User: What does the starting design look like, and how does it sit on its target, a bacterial DUF3572 family protein?

Target: MMKKSPPISTDTARDIAISALTFLTVDEARLSRFLDVTGWTPATLVSPESRETILITALDHLMGAEDLLLTFAAAHGLDPEDVALAHRAVQGIGGFAGDTGG

Starting nanobody: EVQLVESGGGLVQAGDSLRLSCTASGRTSGIISTAWFRQAPGKEREFVSVIWRLLGVTDYADSVRGRFSISADSAKNTVYLQMNSLKPEDTAVYYCAVSGRLSVDLYRRPEGYDHWGQGTQVTVSS

Here is the predicted structure of the unmutated complex.
């Protein structure tokens, strides 16, 4: 039986997502892998129109790549469960009222 | 900790060119973006240009697009702003600033940047 983690605030989830995107883009190999998997262009990563979608995509990428997830979590003093909570918070906010592309 | 030093400012005539440098020292490995802002007397700091070196992306304020060019020399931890066809309205203190986060919505605003240089004066006489 797992202990429930406390709820994560929207602000904290966004901060973790921004950190994840930064982690993926500060290193050339991680950036190349991220762009290859997602099909995003570099310009999209800094576009205000894509802002919310790209944050969700960054966490999706970490959650699908255990090597990246564990490295990210260790580098930021997080447990992998904290990253999973942030991932669900940015996805599961049905009223996540970000701009849609374009 | 990161320290930024701007250089290359001065007094020039309209139509001249000038090249500003922003050299970063300290813990520079975490820098994601470098930007130039400027502040004319009595005005707010305004965005001039930004470079995301690893992304290979740059952007410019409309007022300088086509005249200014931003570039980086990673070996020297230096970002340059080449300013061509200078106009009296380009007169300002020019600041460089860096961010350690990929701020997708604040890069044109001073709030998107963590560290700032002291500024270098550019004066363009007519």
């Amino acid at each position: 039986m797992m202990k429930k983690s406390p709820p994560i605030s929207t602000d904290t989830a966004r901060d973790i997502a921004i950190s994840a995107l930064t982690f993926l883009t500060v290193d050339e190999a991680r950036l190349s892998r991220f762009l290859d998997v997602t099909g995003w262009t570099p310009a999209t990563l800094v576009s205000p129109e894509s802002r919310e979608t790209i944050l969700i995509t960054a966490l999706d990428h970490l959650m699908g790549a255990e090597d990246l997830l564990l490295t990210f979590a260790a580098a930021h003093g997080l447990d992998p469960e904290d990253v999973a909570l942030a991932h669900r918070a940015v996805q599961g906010i049905g009223g996540f009222a970000g701009d849609t592309g374009g | 900790e990161v320290q930024l030093v701007e250089s290359g400012g001065g007094l020039v005539q309209a139509g001249d060119s000038l090249r500003l440098s922003c050299t970063a020292s300290g813990r520079t490995s975490g820098i994601i973006s470098t930007a130039w802002f400027r502040q004319a007397p009595g005005k707010e700091r305004e965005f001039v240009s930004v470079i995301w070196r690893l992304l290979g992306v740059t952007d410019y304020a409309d007022s300088v697009r086509g005249r200014f060019s931003i570039s980086a020399d990673s070996a020297k931890n230096t970002v340059y702003l080449q300013m061509n066809s200078l106009k009296p309205e380009d007169t300002a203190v020019y600041y460089c600033a860096v961010s350690g986060r990929l701020s997708v919505d604040l890069y044109r605003r001073p709030e998107g940047y963590d560290h700032w240089g002291q500024g270098t004066q550019v004066t363009v006489s007519s």

Reply: All structures and outcomes here are model predictions, untested by experiment. Numbering is sequential along each chain, not by an antibody scheme.

The nanobody covers a largely helical surface. In CDR1, Ile32 rests on the target's Thr22 and Val26. In CDR2, Trp52 meets target Val46, Leu54 meets Val26 and Asp27, Leu55 meets Leu31 and Pro42, and Val57 also touches Pro42. In CDR3, Leu102 lies against target Leu21 and Thr25, with a backbone hydrogen bond to Thr22. Val104 contacts target Val46 and Arg51, and Asp105 forms a salt bridge with that arginine.

User: Is the binder's Leu55Ile variant worse than the incumbent, our best design so far?

Reply: Yes, it is predicted to bind worse. Leu55 fits against the target's Leu31 and Pro42, whereas the variant cannot be placed reliably. Isoleucine is equally hydrophobic but branches nearer the backbone, so shape probably matters here.

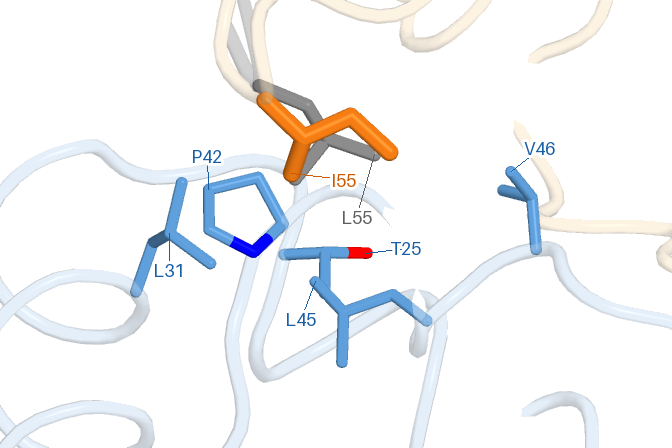
Leu55Ile near target Leu31 and Pro42, with the old side chain gray, the new one orange and target residues blue. Throughout, dashed lines are the polar contacts of just the one model drawn; some don't hold up in repeat predictions, and the text doesn't count them.

User: What happens to binding with Leu54Gly and Leu102Ile together?

Reply: Predicted binding goes down, and the pose becomes uncertain. Glycine removes the side chain that covers target Val26 and Asp27, while isoleucine reshapes the one against Leu21 and Thr25. Either could be responsible.

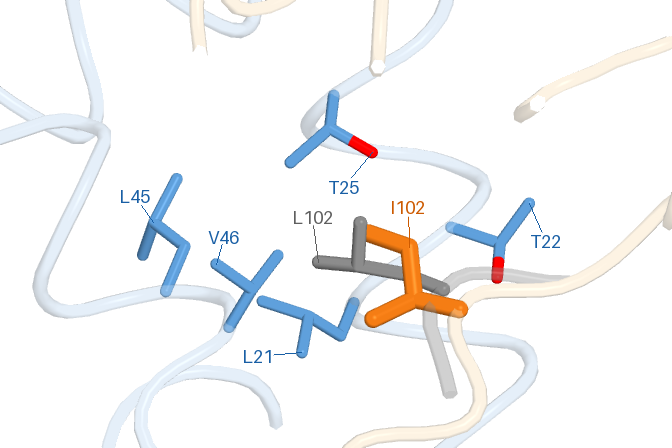
Leu102Ile with target Leu21, Thr22 and Thr25.

User: Is it true that Asp105Tyr would leave binding unaffected?

Reply: No, binding is expected to drop. Neutral tyrosine cannot replace aspartate's salt bridge to the target's Arg51, a plausible reason why no dependable pose emerges.

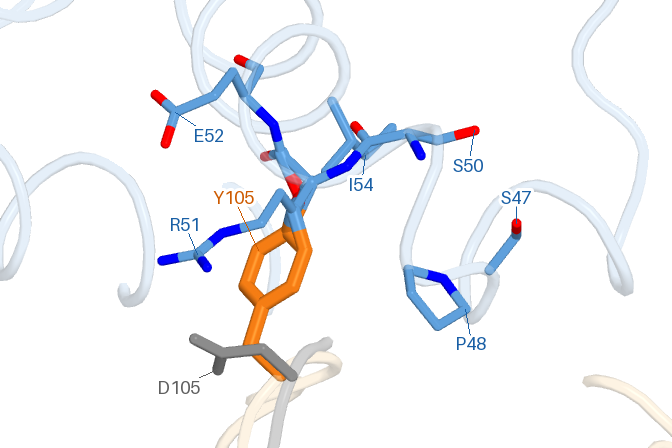
Asp105Tyr with target Pro48, Arg51 and Glu52.

User: How does Leu55His rank against the incumbent?

Reply: The incumbent is predicted to bind far more strongly. Histidine brings a polar ring to the hydrophobic patch at target Leu31 and Pro42, probably a poor match, and the variant has no trustworthy pose.

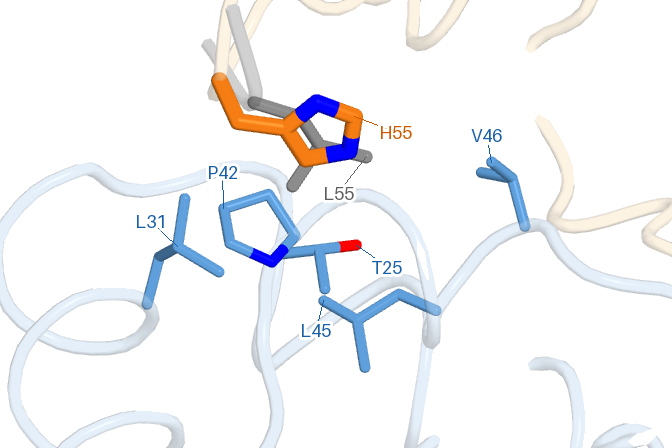
Leu55His, laid onto the earlier design's pose, with target Leu31, Pro42 and Leu45.

User: Is Ser29Ala a worse binder than the incumbent?

Reply: No, the predictions are about equivalent. This CDR1 serine only grazes the target's Val26, and alanine makes no lasting contact, so little seems to be at stake. The starting design remains the incumbent.

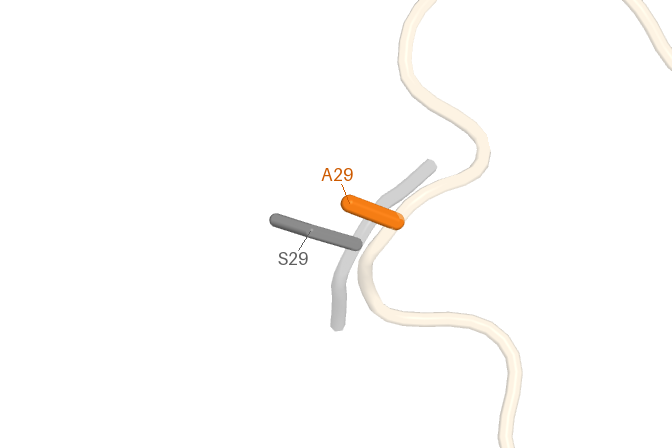
Ser29Ala, with no target residue close enough to draw.

User: What does Asp105Glu do to binding?

Reply: It likely goes up, by prediction. Aspartate pairs with the target's Arg51, while glutamate keeps that salt bridge and also reaches Arg14. The extra methylene apparently lets the same charge serve both arginines. This variant becomes the incumbent.

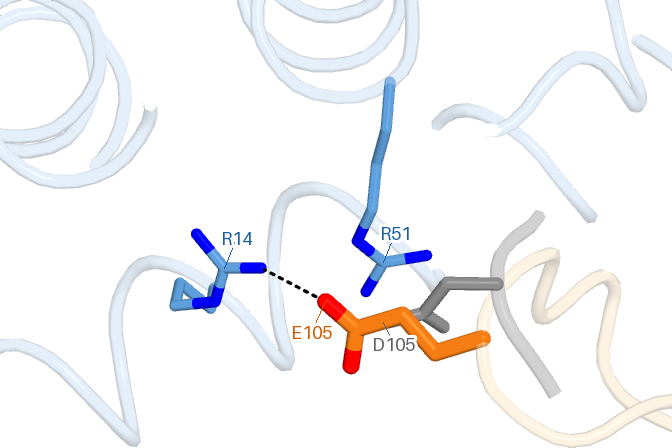
Asp105Glu with target Arg14 and Arg51.

User: Would Val104Ile leave binding unchanged?

Reply: No, modelled binding drops. In the new incumbent, Val104 touches target Val46, Pro48 and Arg51. Isoleucine loses Pro48, and the binder's Leu102 slips off target Thr25. The added bulk may shift CDR3 unfavorably in this setting.

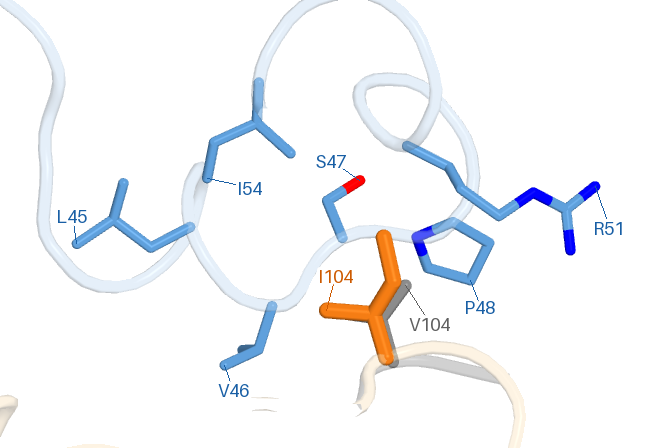
Val104Ile with target Val46, Pro48 and Arg51.

User: Which binds more strongly, Leu102Asp or the incumbent?

Reply: The incumbent, by a wide predicted margin. Leucine nestles against the target's Leu21 and Thr25, while the aspartate variant finds no convincing placement. Burying a charge on this largely nonpolar surface is probably costly.

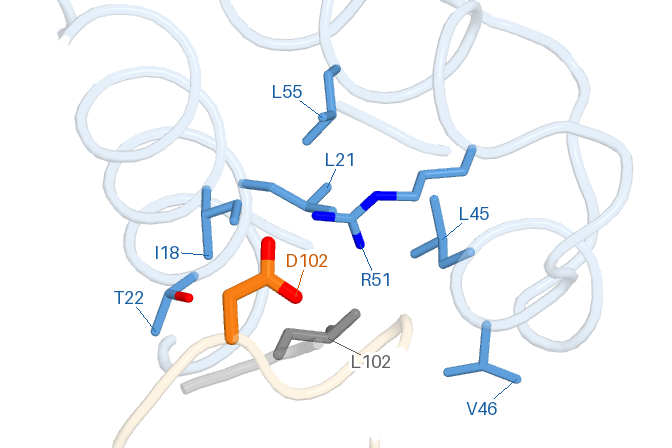
Leu102Asp, laid onto the earlier design's pose, with target Leu21, Thr22 and Leu45.

User: Is Glu105Ser worse than the incumbent?

Reply: Yes, it is predicted to be far worse. Serine still touches the target's Arg51 but forms no salt bridge with it or Arg14. The binder's Arg101 also loses its bridge to target Asp15. Together with the tyrosine result, this suggests position 105 needs a negative charge.

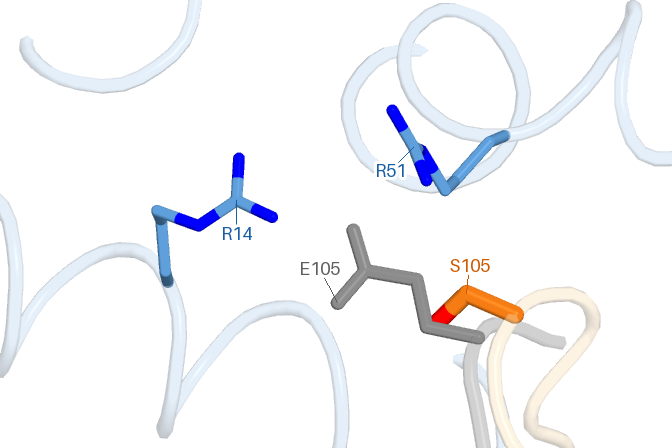
Glu105Ser with target Arg14 and Arg51.

User: What happens when Leu55Ile is combined with Val57Arg?

Reply: Predicted binding falls sharply, and the pose is unresolved. The incumbent's Leu55 contacts target Leu31, Pro42 and Leu45, with Val57 also on Pro42. Arginine brings a long, charged side chain to that hydrophobic patch, but its share is unclear because Leu55Ile already hurts the starting design.

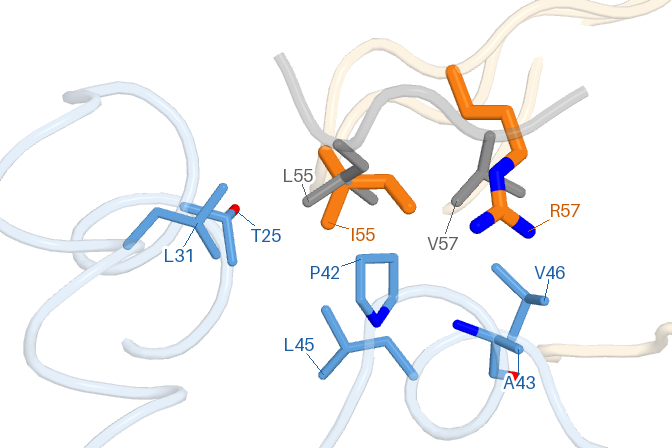
Leu55Ile and Val57Arg with target Leu31, Pro42 and Leu45.

User: Is binding indifferent to Leu54Tyr?

Reply: No, a large drop is expected. Leu54 leans on the target's Val26, and with tyrosine there is no reliable pose to inspect. The larger, stiffer ring may not fit, though that is a guess.

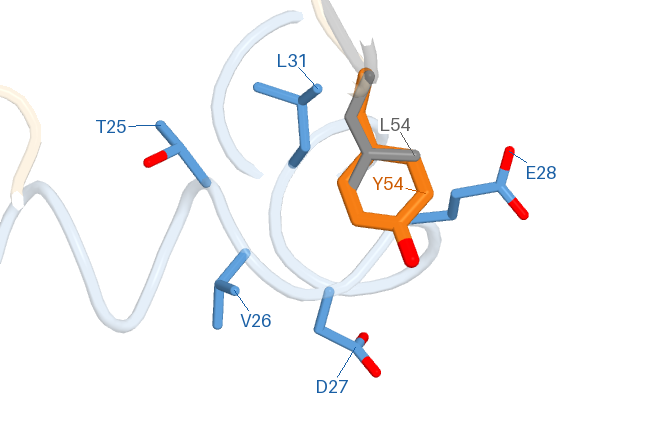
Leu54Tyr with target Val26, Asp27 and Glu28.

User: Where does Ile32Phe with Val104Met rank against the incumbent?

Reply: The incumbent is far stronger in the predictions. Its Ile32 contacts target Thr25 and Val26, and its Val104 contacts Val46, Pro48 and Arg51. Both replacements are larger and could crowd these sites, but the variant's pose is uncertain and neither edit can be singled out.

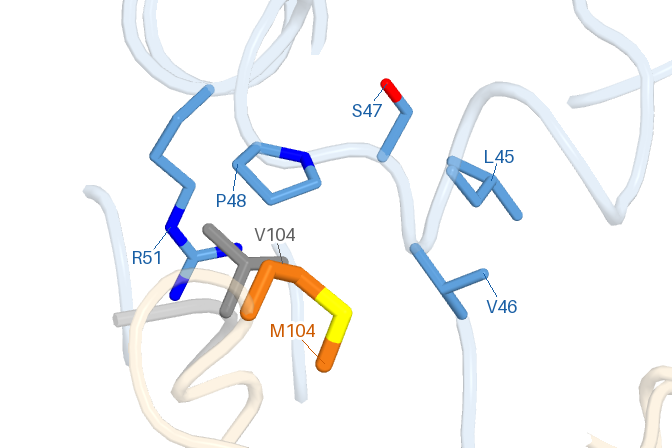
Val104Met with target Val46, Pro48 and Arg51.

User: Does Leu55Pro bind worse than the incumbent?

Reply: Yes, far worse by prediction, with no settled pose. Proline lacks leucine's reach toward target Leu31, Pro42 and Leu45, and it constrains the backbone. Alongside isoleucine and histidine, it suggests this patch favors leucine's particular shape.

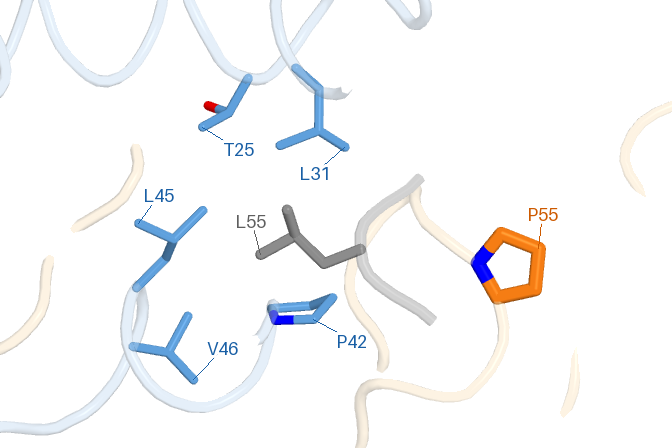
Leu55Pro, laid onto the earlier design's pose, with target Leu31, Pro42 and Leu45.

User: What becomes of binding with Val104Thr and Tyr107Pro?

Reply: It is predicted to go down. Polar threonine gives up valine's contacts with target Val46 and Pro48 and only brushes Arg51. Proline loses Tyr107's faint touch on Val46. The binder's Arg101 and Glu105 also lose their salt bridges to target Asp15 and Arg51, and Leu102 its hydrogen bond to Thr22. CDR3 seems broadly disturbed, though either edit could be the cause.

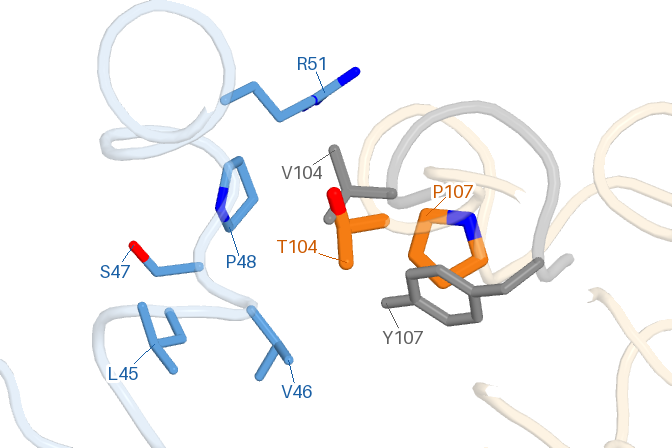
Val104Thr and Tyr107Pro with target Val46, Pro48 and Arg51.

User: Is it true that Leu102Tyr would make no difference?

Reply: No, computed binding drops. Tyrosine keeps target Leu21, reaches Leu45 and hydrogen-bonds to the backbone of Leu45 and Val46. However, it loses leucine's contact with Thr25 and the backbone hydrogen bond to Thr22. Satisfying the hydroxyl may pull the residue out of position, so new hydrogen bonds need not mean a net gain.

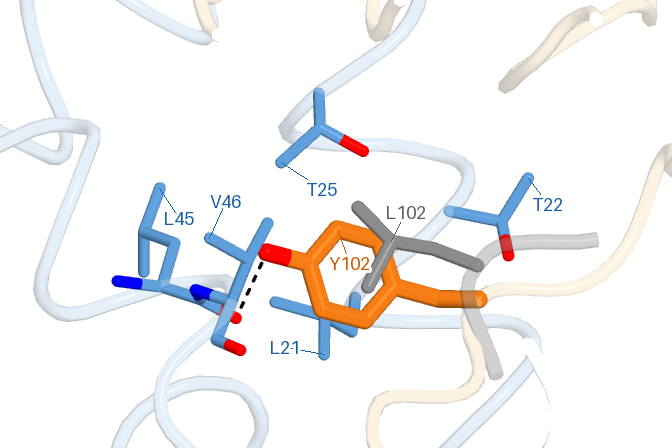
Leu102Tyr with target Leu21, Thr22, Leu45 and Val46.

User: Between Val104Tyr and the incumbent, which is stronger?

Reply: The incumbent is predicted to be much stronger. Valine tucks among the target's Val46, Pro48 and Arg51, whereas the variant cannot be positioned with confidence. Tyrosine is probably too big for that space.

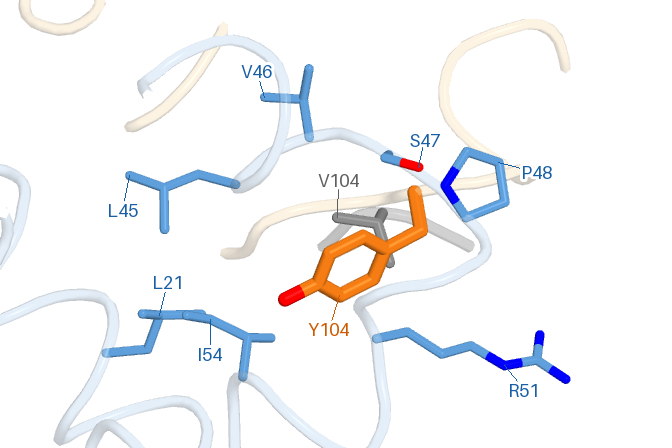
Val104Tyr with target Val46, Pro48 and Arg51.

User: Is Ser103Asp worse than the incumbent?

Reply: No, it is predicted to be far better. This CDR3 serine hardly reaches the target's Arg51, while aspartate forms a salt bridge with it and sits against Ile18. Another acid seems to suit this positively charged region. The variant becomes the incumbent, carrying both Asp103 and Glu105.

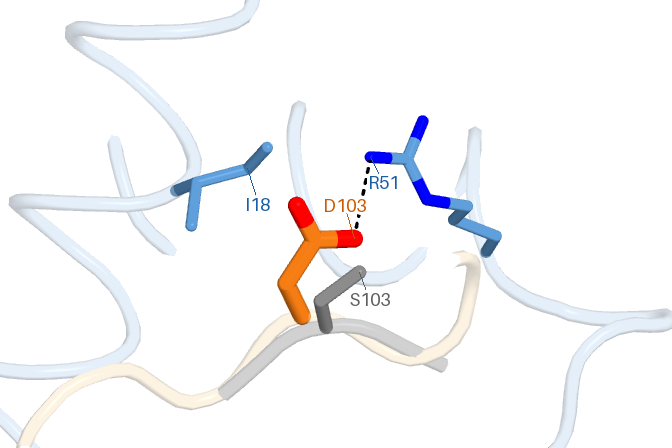
Ser103Asp with target Ile18 and Arg51.

User: What happens to binding in the Arg101Asn variant?

Reply: It likely goes down in the model. Arg101 forms a salt bridge with target Asp15, lies along Ile18 and hydrogen-bonds to Ser19. Short, neutral asparagine merely skims Ile18 and Thr22, so both reach and charge probably count.

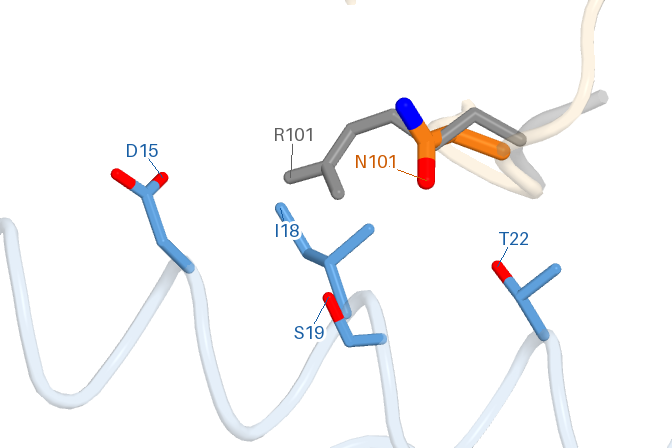
Arg101Asn with target Asp15, Ile18 and Ser19.

User: Would Leu102Phe with Val104Ile leave binding unaffected?

Reply: No, binding is predicted to rise, and this becomes the incumbent. Phenylalanine keeps leucine's contacts with target Leu21 and Thr25 and the backbone hydrogen bond to Thr22, while adding Leu45 and Val46. Ile104 holds target Val46 and Arg51 but loses Pro48. The binder's Arg53 gains a hydrogen bond to the backbone of target Val26, and Val57 gains contact with Val46, although Asp103 loses its salt bridge.

A ring without tyrosine's hydroxyl plausibly fills this hydrophobic site better. Still, Leu102Phe is never tried alone, and Val104Ile hurts an earlier incumbent, so the gain belongs to the pair.

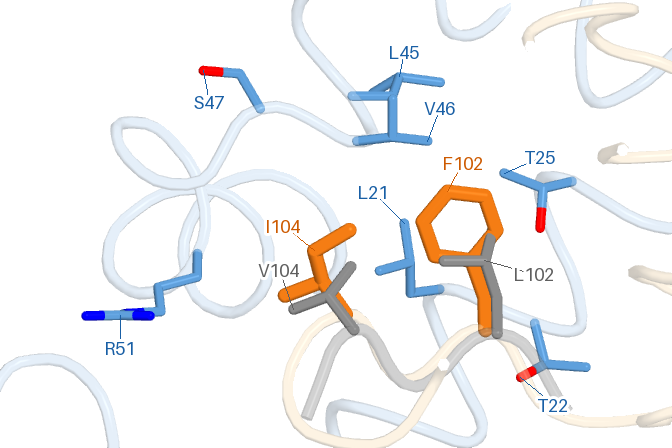
Leu102Phe and Val104Ile with target Leu21, Thr25, Leu45, Val46 and Arg51.

User: Which design is best overall?

Reply: That variant, which differs from the start by Leu102Phe, Ser103Asp, Val104Ile and Asp105Glu, all in CDR3. It has a confidently modelled interface and is predicted to bind far better than the starting design.

Final nanobody: EVQLVESGGGLVQAGDSLRLSCTASGRTSGIISTAWFRQAPGKEREFVSVIWRLLGVTDYADSVRGRFSISADSAKNTVYLQMNSLKPEDTAVYYCAVSGRFDIELYRRPEGYDHWGQGTQVTVSS

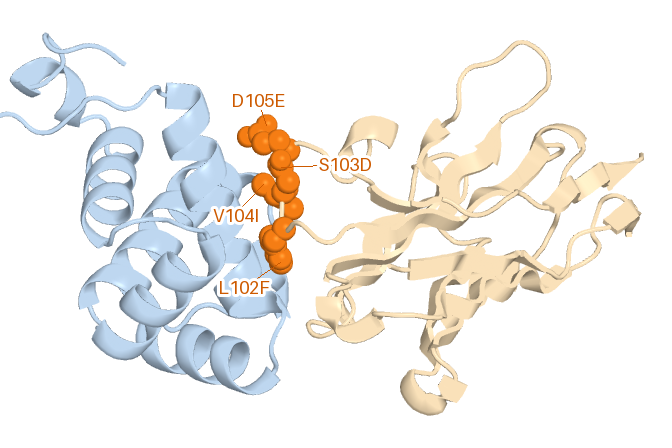
The whole final complex, with the target pale blue, the binder pale orange and side chains that differ from the start as orange spheres.

User: What does this target want from a binder?

Reply: The predictions favor a closely fitted hydrophobic center with charged residues beside it. Binder Phe102, paired with Ile104, spans target Leu21, Thr25, Leu45 and Val46 while keeping its backbone hydrogen bond to Thr22. Position 104 suits a compact aliphatic side chain, valine or isoleucine depending on its neighbors. Leu54 is best kept against target Val26, and Leu55 against Leu31, Pro42 and Leu45. Ile32, Trp52 and Val57 complete the nonpolar surface, though none is changed alone.

Near the target's Arg51, the predictions favor glutamate at binder position 105 and aspartate at 103, although only Glu105 keeps its salt bridge in the final pose. Arginine is preferred to asparagine at 101, even though it is not among the final design's main contacts.

They disfavor removing the charge at 105, putting aspartate or tyrosine at 102, placing tyrosine at 54 or 104, and replacing Leu55, even with its isomer isoleucine.